What a nanobody needs to hold a DUF6941 family protein

Our target is a DUF6941 family protein from Bacillales, and the sequence we work with may be just one domain of it. DUF stands for domain of unknown function. Here is the target's chain: MNSQLLCCDNIEFNKQESYHVLGRVINRLDISTMPKVIEFYVLIKLFDIEPNKTYEVELQLKDSEERLFSYTEKIILYNRRMPEQVQGVDFSTPMKAVITKCGNYNVELFIDGKIATSYPIYVCN

Our binder is a nanobody of 122 residues, and this is the first template: QVQLVESGGGLVQAGGSLRLSCAASGSSISDYIMGWYRQAPGKQRELVAVIDTDGDTEYADSVEGRSTISSDNAKNTVYLQLSSLKPEDTAVYYCNAILPLGGQNYGGKGYWGQGTQVTVSS

Computed backbone of the complex, before any changes:
């Protein structure tokens, strides 16, 4: 199994054709004052998954000292690819957090309670 | 929040049939992707059947052709009909509800029932 994250300033899902439209991919967030509520969107891409399993995923936003700033509730994902495709699923969700200090943050993906990958974002002015 | 209670499990002989029920409360099942999963001792939980918010169904290969998932919105209940039961079908069967996020019909916030035991004797 493989997993990827991509953080964007916006993600919209087209239900009729089942695809995601990504805004700007972000590696930093510029804020003028603190504390500040930030909001961004995360694309979770799973592939090479077992077609008859569910996967419980959670996103956590942590700073460089491992302090938790935000998390999602557990999200259940399952295969959405046809049998002839590499089995997988794409899912997007917003994250919101109150930021109280500048620095490097990581969006961490947990799959069935185990960390799978992370995405760094620098926050400052 | 939705709460889910499974029933209809029990002991059945190979070749027999069972109908499992999942009664939901707190929310309408019409808003959820509803599913049945099972877990045999020492194995991971696996999909049996799913019915999405559009009414489209999907079945695991191991039960295709001998299972039917259906919903009754008036009773707020989802059913799994299993037939031609095999000893390999012995497991705890769990009802699952997934509330789609952002219109995504394949994932979201999940809720699980407590499970009902199905035992198929040879």

Both chains are numbered sequentially from their first residue. What does the binder meet? On the target's strands it finds a mostly apolar surface, with F13, I76, V89 and F91, plus polar H20 and S92. Nearby loops add N52, K53, T54 and Y78, and charge from E73 and R80. Most of the binder's contacts come from CDR3, its third variable loop. There Y106 packs across F13, Y78, R80 and F91, Q104 reaches F13, F91 and S92, and K109 pairs with E73. In framework, L47 shares a backbone hydrogen bond with N52. Every structure here is computed, and every change in binding is a prediction, not a measurement.

What happens if two CDR3 glycines gain side chains, with G108→Y and G110→S together? In the template, G108 shares a backbone-to-backbone hydrogen bond with the target's I76, while G110 only brushes K74 and I76. This mutant ranks far lower than the template. The model finds no placement it trusts, so there are no new contacts to read. Added bulk may be to blame, but the pair cannot say at which glycine.

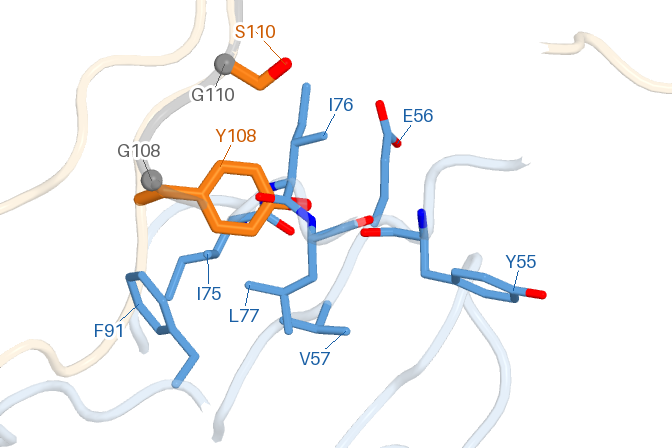
G108→Y and G110→S laid onto the template's pose, old side chains gray, new ones orange, and target residues including I75, I76 and F91 blue. In every panel, a dashed line is a polar contact in that particular model; only those that persist from model to model count as bonds in the text.

What does G108→W do alone? The template is unchanged, so the glycine still makes its backbone bond to I76. The swap is computed to be strongly unfavorable, and again no reliable pose emerges. Since only one residue changes, the likely culprit is the large side chain where there was none.

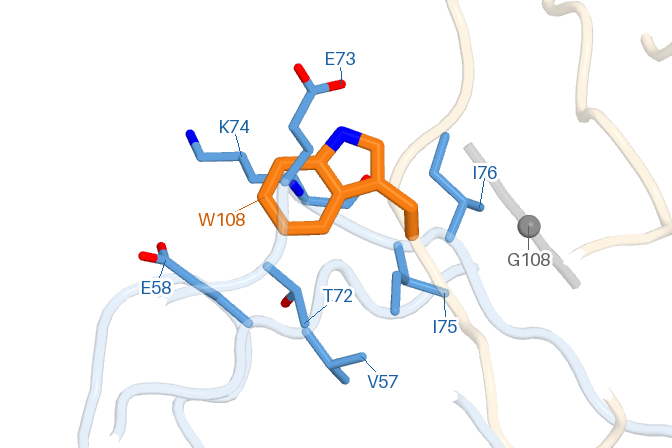
G108→W laid onto the template's pose, near the target's E73, K74, I75 and I76.

Is a smaller, purely apolar side chain any different? Try G108→I, at the same backbone bond to I76. This mutant also ranks far lower than the template, and its predicted complex is too uncertain to interpret. Being apolar beside the target's isoleucines does not seem to make up for the extra bulk.

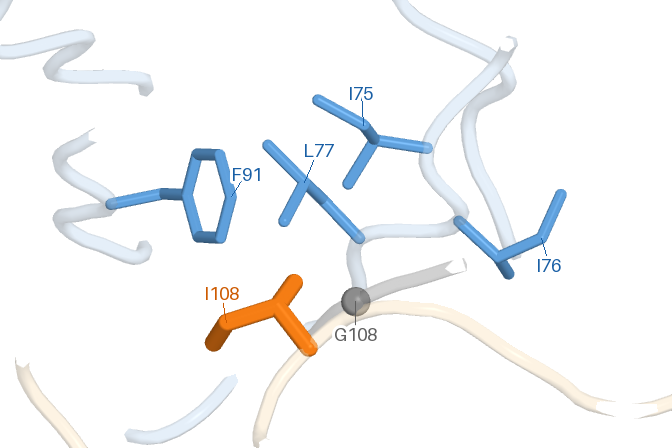
G108→I beside the target's I75, I76, L77 and F91.

Now move one residue back. What does G107→Y do, when G107 lies lightly against the target's I76, L77, Y78 and F91? The mutant is computed to be far less favorable than the template, with no dependable pose. An aromatic ring might be expected to suit these neighbors, but the close approach of a bare glycine probably leaves little room for one.

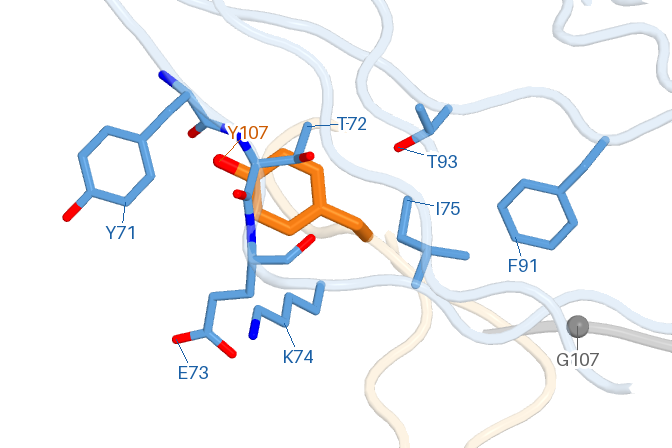
G107→Y laid onto the template's pose, with the target's E73, K74, I75 and F91 among the residues drawn.

Suppose the side chain at 107 is acidic, and a second CDR3 residue changes too: N96→I with G107→D. N96 grazes the target's I76, and G107 has the same light contacts as before. The double mutant ranks far below the template, and the model cannot settle how it sits. A charge facing apolar residues is one plausible problem, though the two swaps are not separated.

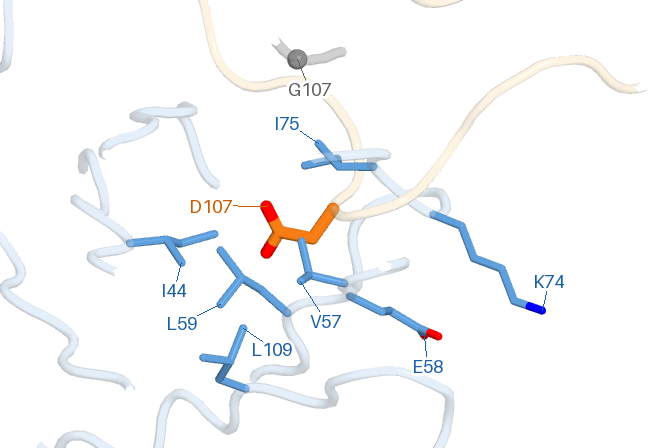
G107→D laid onto the template's pose, near the target's K74 and I75.

What if the central tyrosine becomes a larger aromatic, Y106→W, alongside G110→Y? Y106 packs on the target's F13, Y78, R80, V89, D90 and F91, and hydrogen-bonds to H20 and to the backbone of D90. G110 just touches K74 and I76. Together the swaps are computed to be strongly unfavorable, and no trustworthy pose results. Tryptophan lacks tyrosine's hydroxyl, but G110→Y may matter as much.

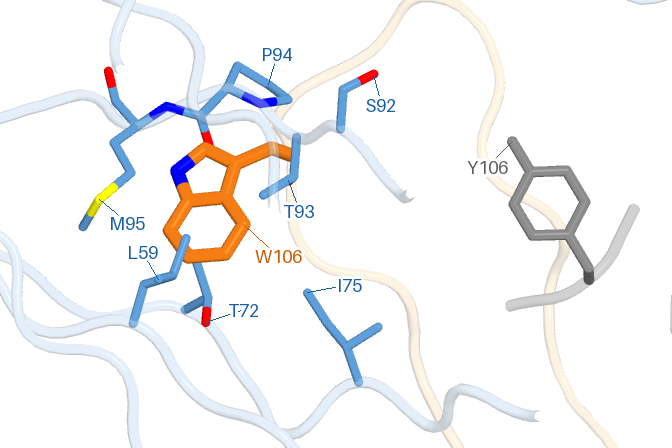
Y106→W laid onto the template's pose, with the target's I75, S92, T93 and P94 among the residues drawn.

And G107→L with Y111→T? G107 lies against I76, L77, Y78 and F91, while Y111 has no steady contact with the target. This mutant ranks far lower than the template, again without a usable pose. Leucine's bulk at 107 is a reasonable suspect, but the pair alone cannot convict it.

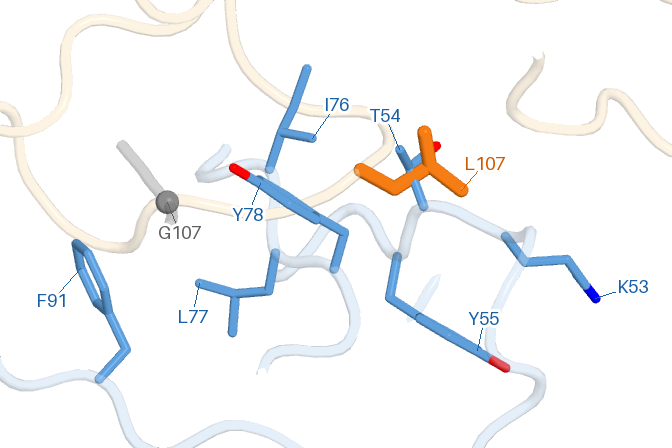
G107→L laid onto the template's pose, near the target's I76, L77, Y78 and F91.

What of a glycine elsewhere in CDR3, with G102→Y? G102 makes only slight contact with the target's F13. The swap is computed to be favorable, and the mutant becomes the template. Y102 packs on F91, T93 and P94, although the binder's L101 gives up its contact with F91. An aromatic ring probably suits this largely apolar patch.

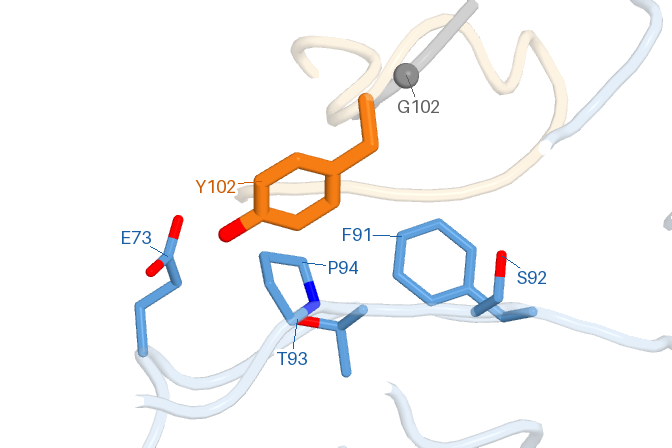
G102→Y at the target's F91, S92, T93 and P94, with E73 also drawn.

With Y102 in place, what do two arginines do, Y106→R and K109→R? Y106 now packs on F13, R80, V89 and D90, keeping its hydrogen bonds to H20 and the backbone of D90. K109 barely meets K74. The double mutant ranks higher than the template and replaces it. R106 still packs on F13, R80 and V89, but lies near the like-charged R81. R109 forms a salt bridge with E73, and the binder's D52 gains one with R80. These new charge pairs may explain the gain, though the share of each swap is unknown.

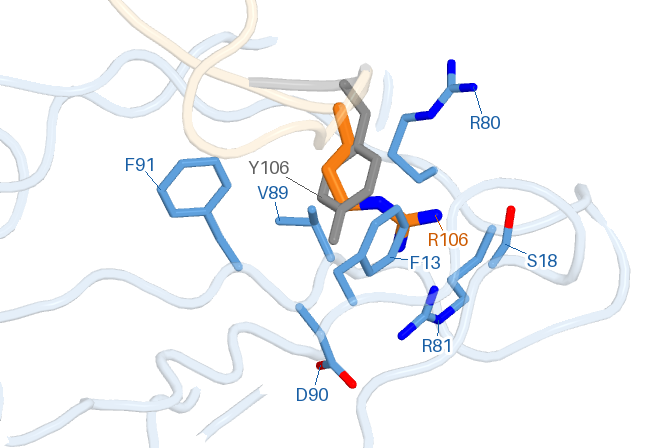
Y106→R among the target's F13, S18, R80, R81, V89, D90 and F91.

The template now carries Y102, R106 and R109. How does it take G110→L, where the glycine only skims the target's I76? The mutant ranks far lower, and the predicted complex loses its definition. Leucine and isoleucine are both apolar, so bulk seems a likelier problem than polarity.

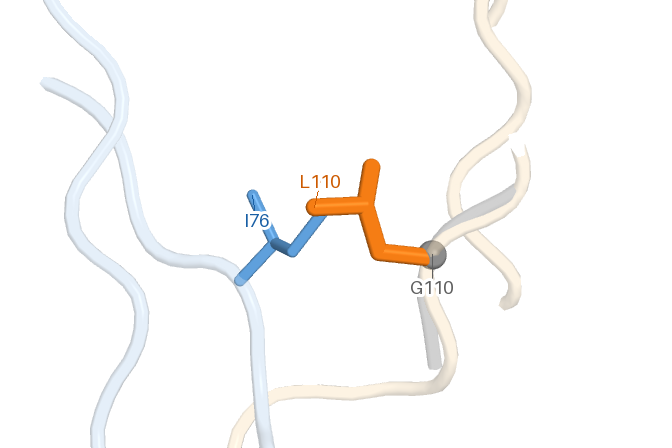
G110→L laid onto the template's pose, near the target's I76.

Could a positive charge work next door, with G108→R? G108 still has its backbone bond to I76, and the acidic E73 is in the neighborhood. The swap is computed to be strongly unfavorable, with no confident arrangement to examine. Any attraction to E73 apparently does not pay for the long side chain.

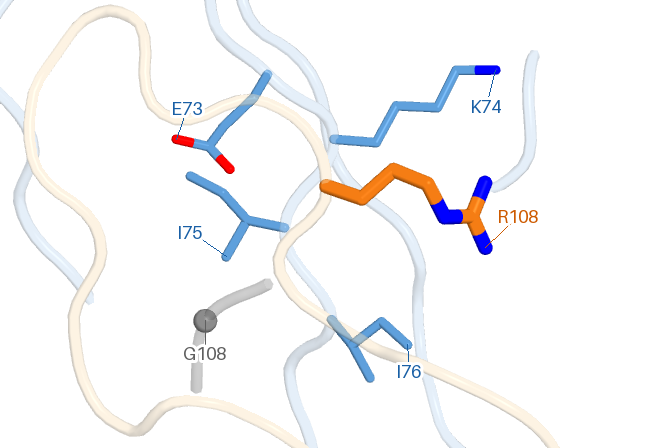
G108→R laid onto the template's pose, near the target's E73, K74, I75 and I76.

What does G107→L do without a partner swap? In this template G107 lies lightly on I75, I76, L77 and F91. The mutant ranks far below the template, and its pose is unreliable. Leucine alone is therefore enough to cause trouble here, presumably through its size.

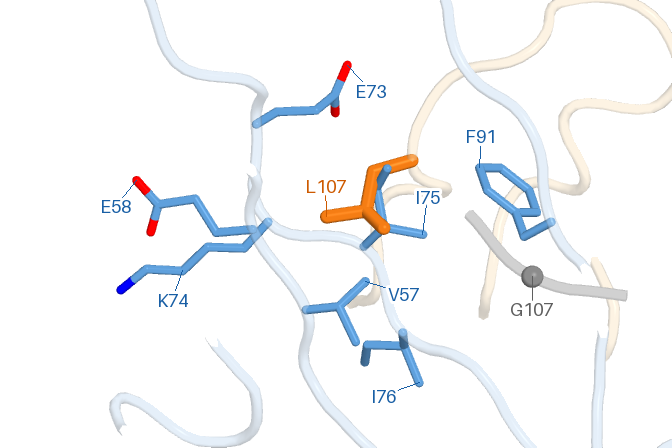
G107→L laid onto the template's pose, with the target's I75, I76 and F91 among the residues drawn.

Does position 106 need its charge? Try R106→M, where R106 packs on F13, R80 and V89 with R81's like charge close by. The mutant ranks about level with the template, which stays as it is. M106 packs on the same three residues and adds F91, while D52 loses its salt bridge with R80. The apolar gain and the lost charge pair may roughly cancel.

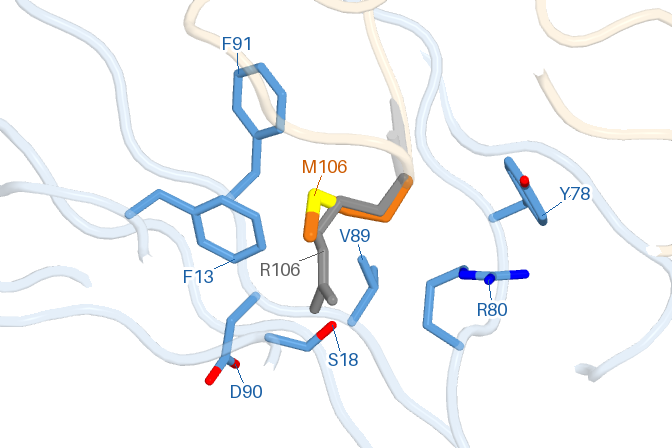
R106→M among the target's F13, S18, Y78, R80, V89, D90 and F91.

What about a compact but rigid residue, G108→P, at the backbone bond to I76? The swap is computed to be far less favorable than the template, and no secure pose appears. Proline is stiffer than glycine as well as bulkier, and either property could disturb this tight backbone contact.

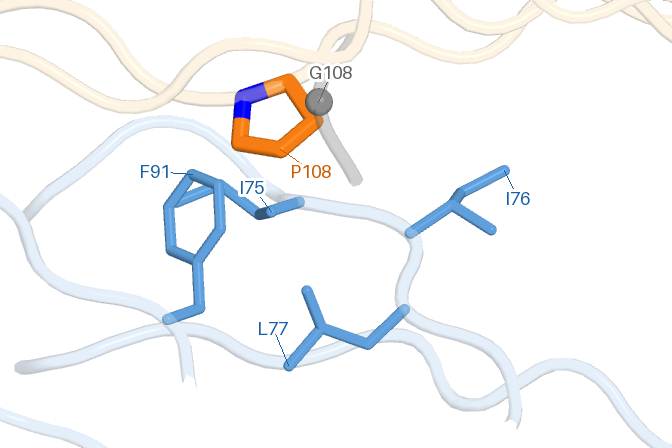
G108→P laid onto the template's pose, near the target's I75, I76, L77 and F91.

What if an apolar residue turns acidic, L101→D? L101 packs on the target's E73. This mutant ranks far lower than the template, yet it has contacts to read. D101 packs on F91 and hydrogen-bonds to T93, and R106 gains a hydrogen bond to S18 but nears R80's like charge. Y102 loses F91. A charged group is probably a poor substitute for an aromatic ring there, though the contacts do not fully account for so large a drop.

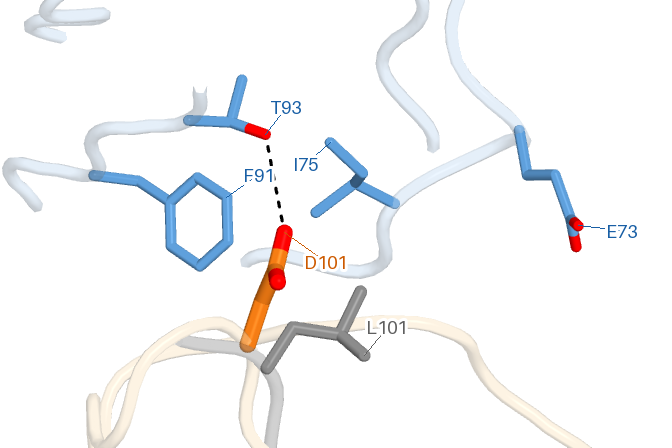
L101→D near the target's E73, I75, F91 and T93.

Can the largest aromatic find a place at 107, with G107→W? The glycine has its usual light contacts with I75, I76, L77 and F91. The mutant is computed to be strongly unfavorable, and the model offers no credible pose. Size is again the simplest explanation.

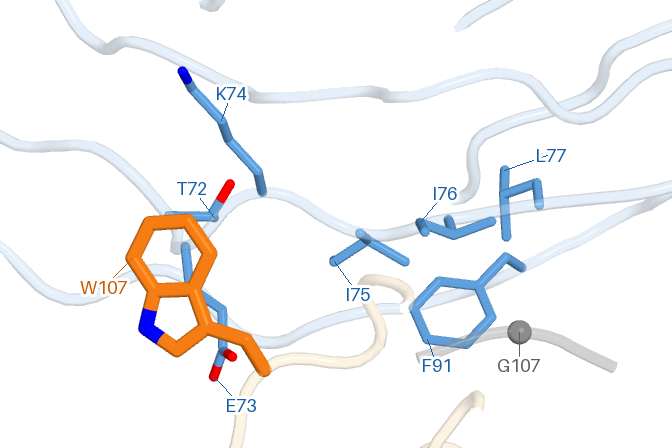
G107→W laid onto the template's pose, near the target's E73, I75, I76 and F91.

What does N96→F do at the edge of the contact, where N96 barely reaches I76? This mutant ranks higher than the template and takes its place. Yet F96 has no steady contact with the target. Instead, the binder's L47 packs on T54 and its V50 on Y78. The benefit looks indirect, and the contacts do not show how it arises.

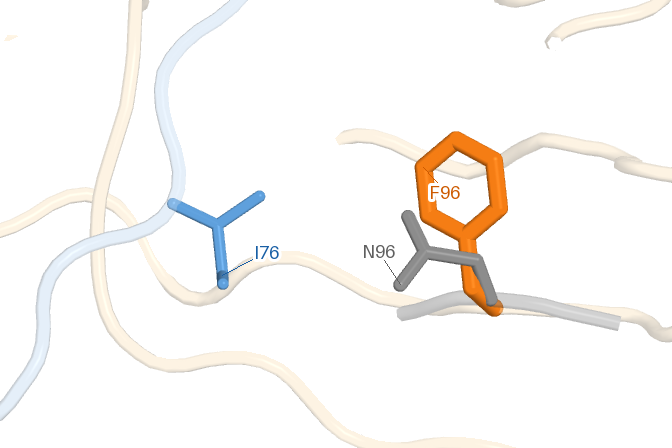
N96→F near the target's I76.

And must E58, in the second CDR, keep its charge? In the first template it forms a salt bridge with R80, but now it only grazes Y78, N79 and R80. E58→N is computed to be about neutral, so the template stands. N58 barely touches N79. With so little contact at stake, a small effect is unsurprising.

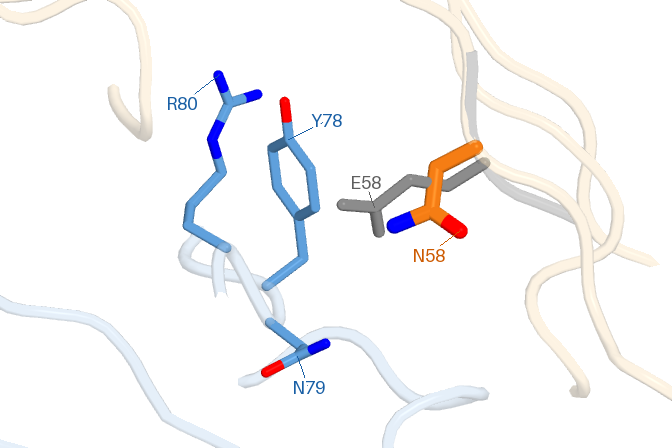
E58→N near the target's Y78, N79 and R80.

The overall best is therefore the template with F96, Y102, R106 and R109, which is computed to rank far higher than the starting design. Whether it truly binds is unknown. Its full chain is: QVQLVESGGGLVQAGGSLRLSCAASGSSISDYIMGWYRQAPGKQRELVAVIDTDGDTEYADSVEGRSTISSDNAKNTVYLQLSSLKPEDTAVYYCFAILPLYGQNRGGRGYWGQGTQVTVSS

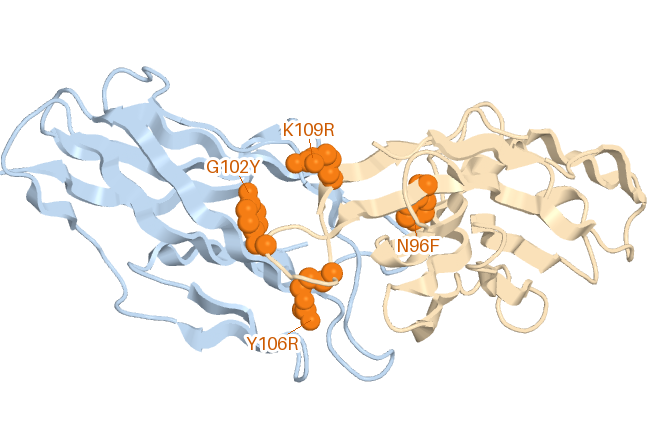
The whole final complex, target pale blue and binder pale orange, with the side chains that differ from the start as orange spheres.

So what does this target want from a binder, as far as the predictions tell us? They favor glycine at 108, beside the backbone bond to I76: tryptophan, isoleucine, arginine and proline each fail alone. They favor glycine at 107 too, where tyrosine, leucine and tryptophan each fail alone, and at 110, where leucine does. Avoid side chains at this close contact, whatever their chemistry.

At 102 they favor an aromatic ring for F91, T93 and P94. At 101, keep leucine rather than aspartate. At 104, a polar glutamine serves H20 and S92 while packing on F13 and F91. Position 106 wants a long side chain that can lie on F13, R80 and V89; arginine and methionine come out about even, and tryptophan was tried only with a second swap. Arginine at 109 suits acidic E73, and aspartate at 52 suits basic R80, though the arginine's own contribution was never isolated.

Around the edges, apolar I33, V50 and I98 pack on Y78, and L47 holds N52 through its backbone. Phenylalanine at 96 helps without touching the target steadily, while position 58 tolerates either glutamate or asparagine. In short, the predictions favor filling the open patch by F91, matching the charges of E73 and R80, and leaving the glycines bare where the chains run close.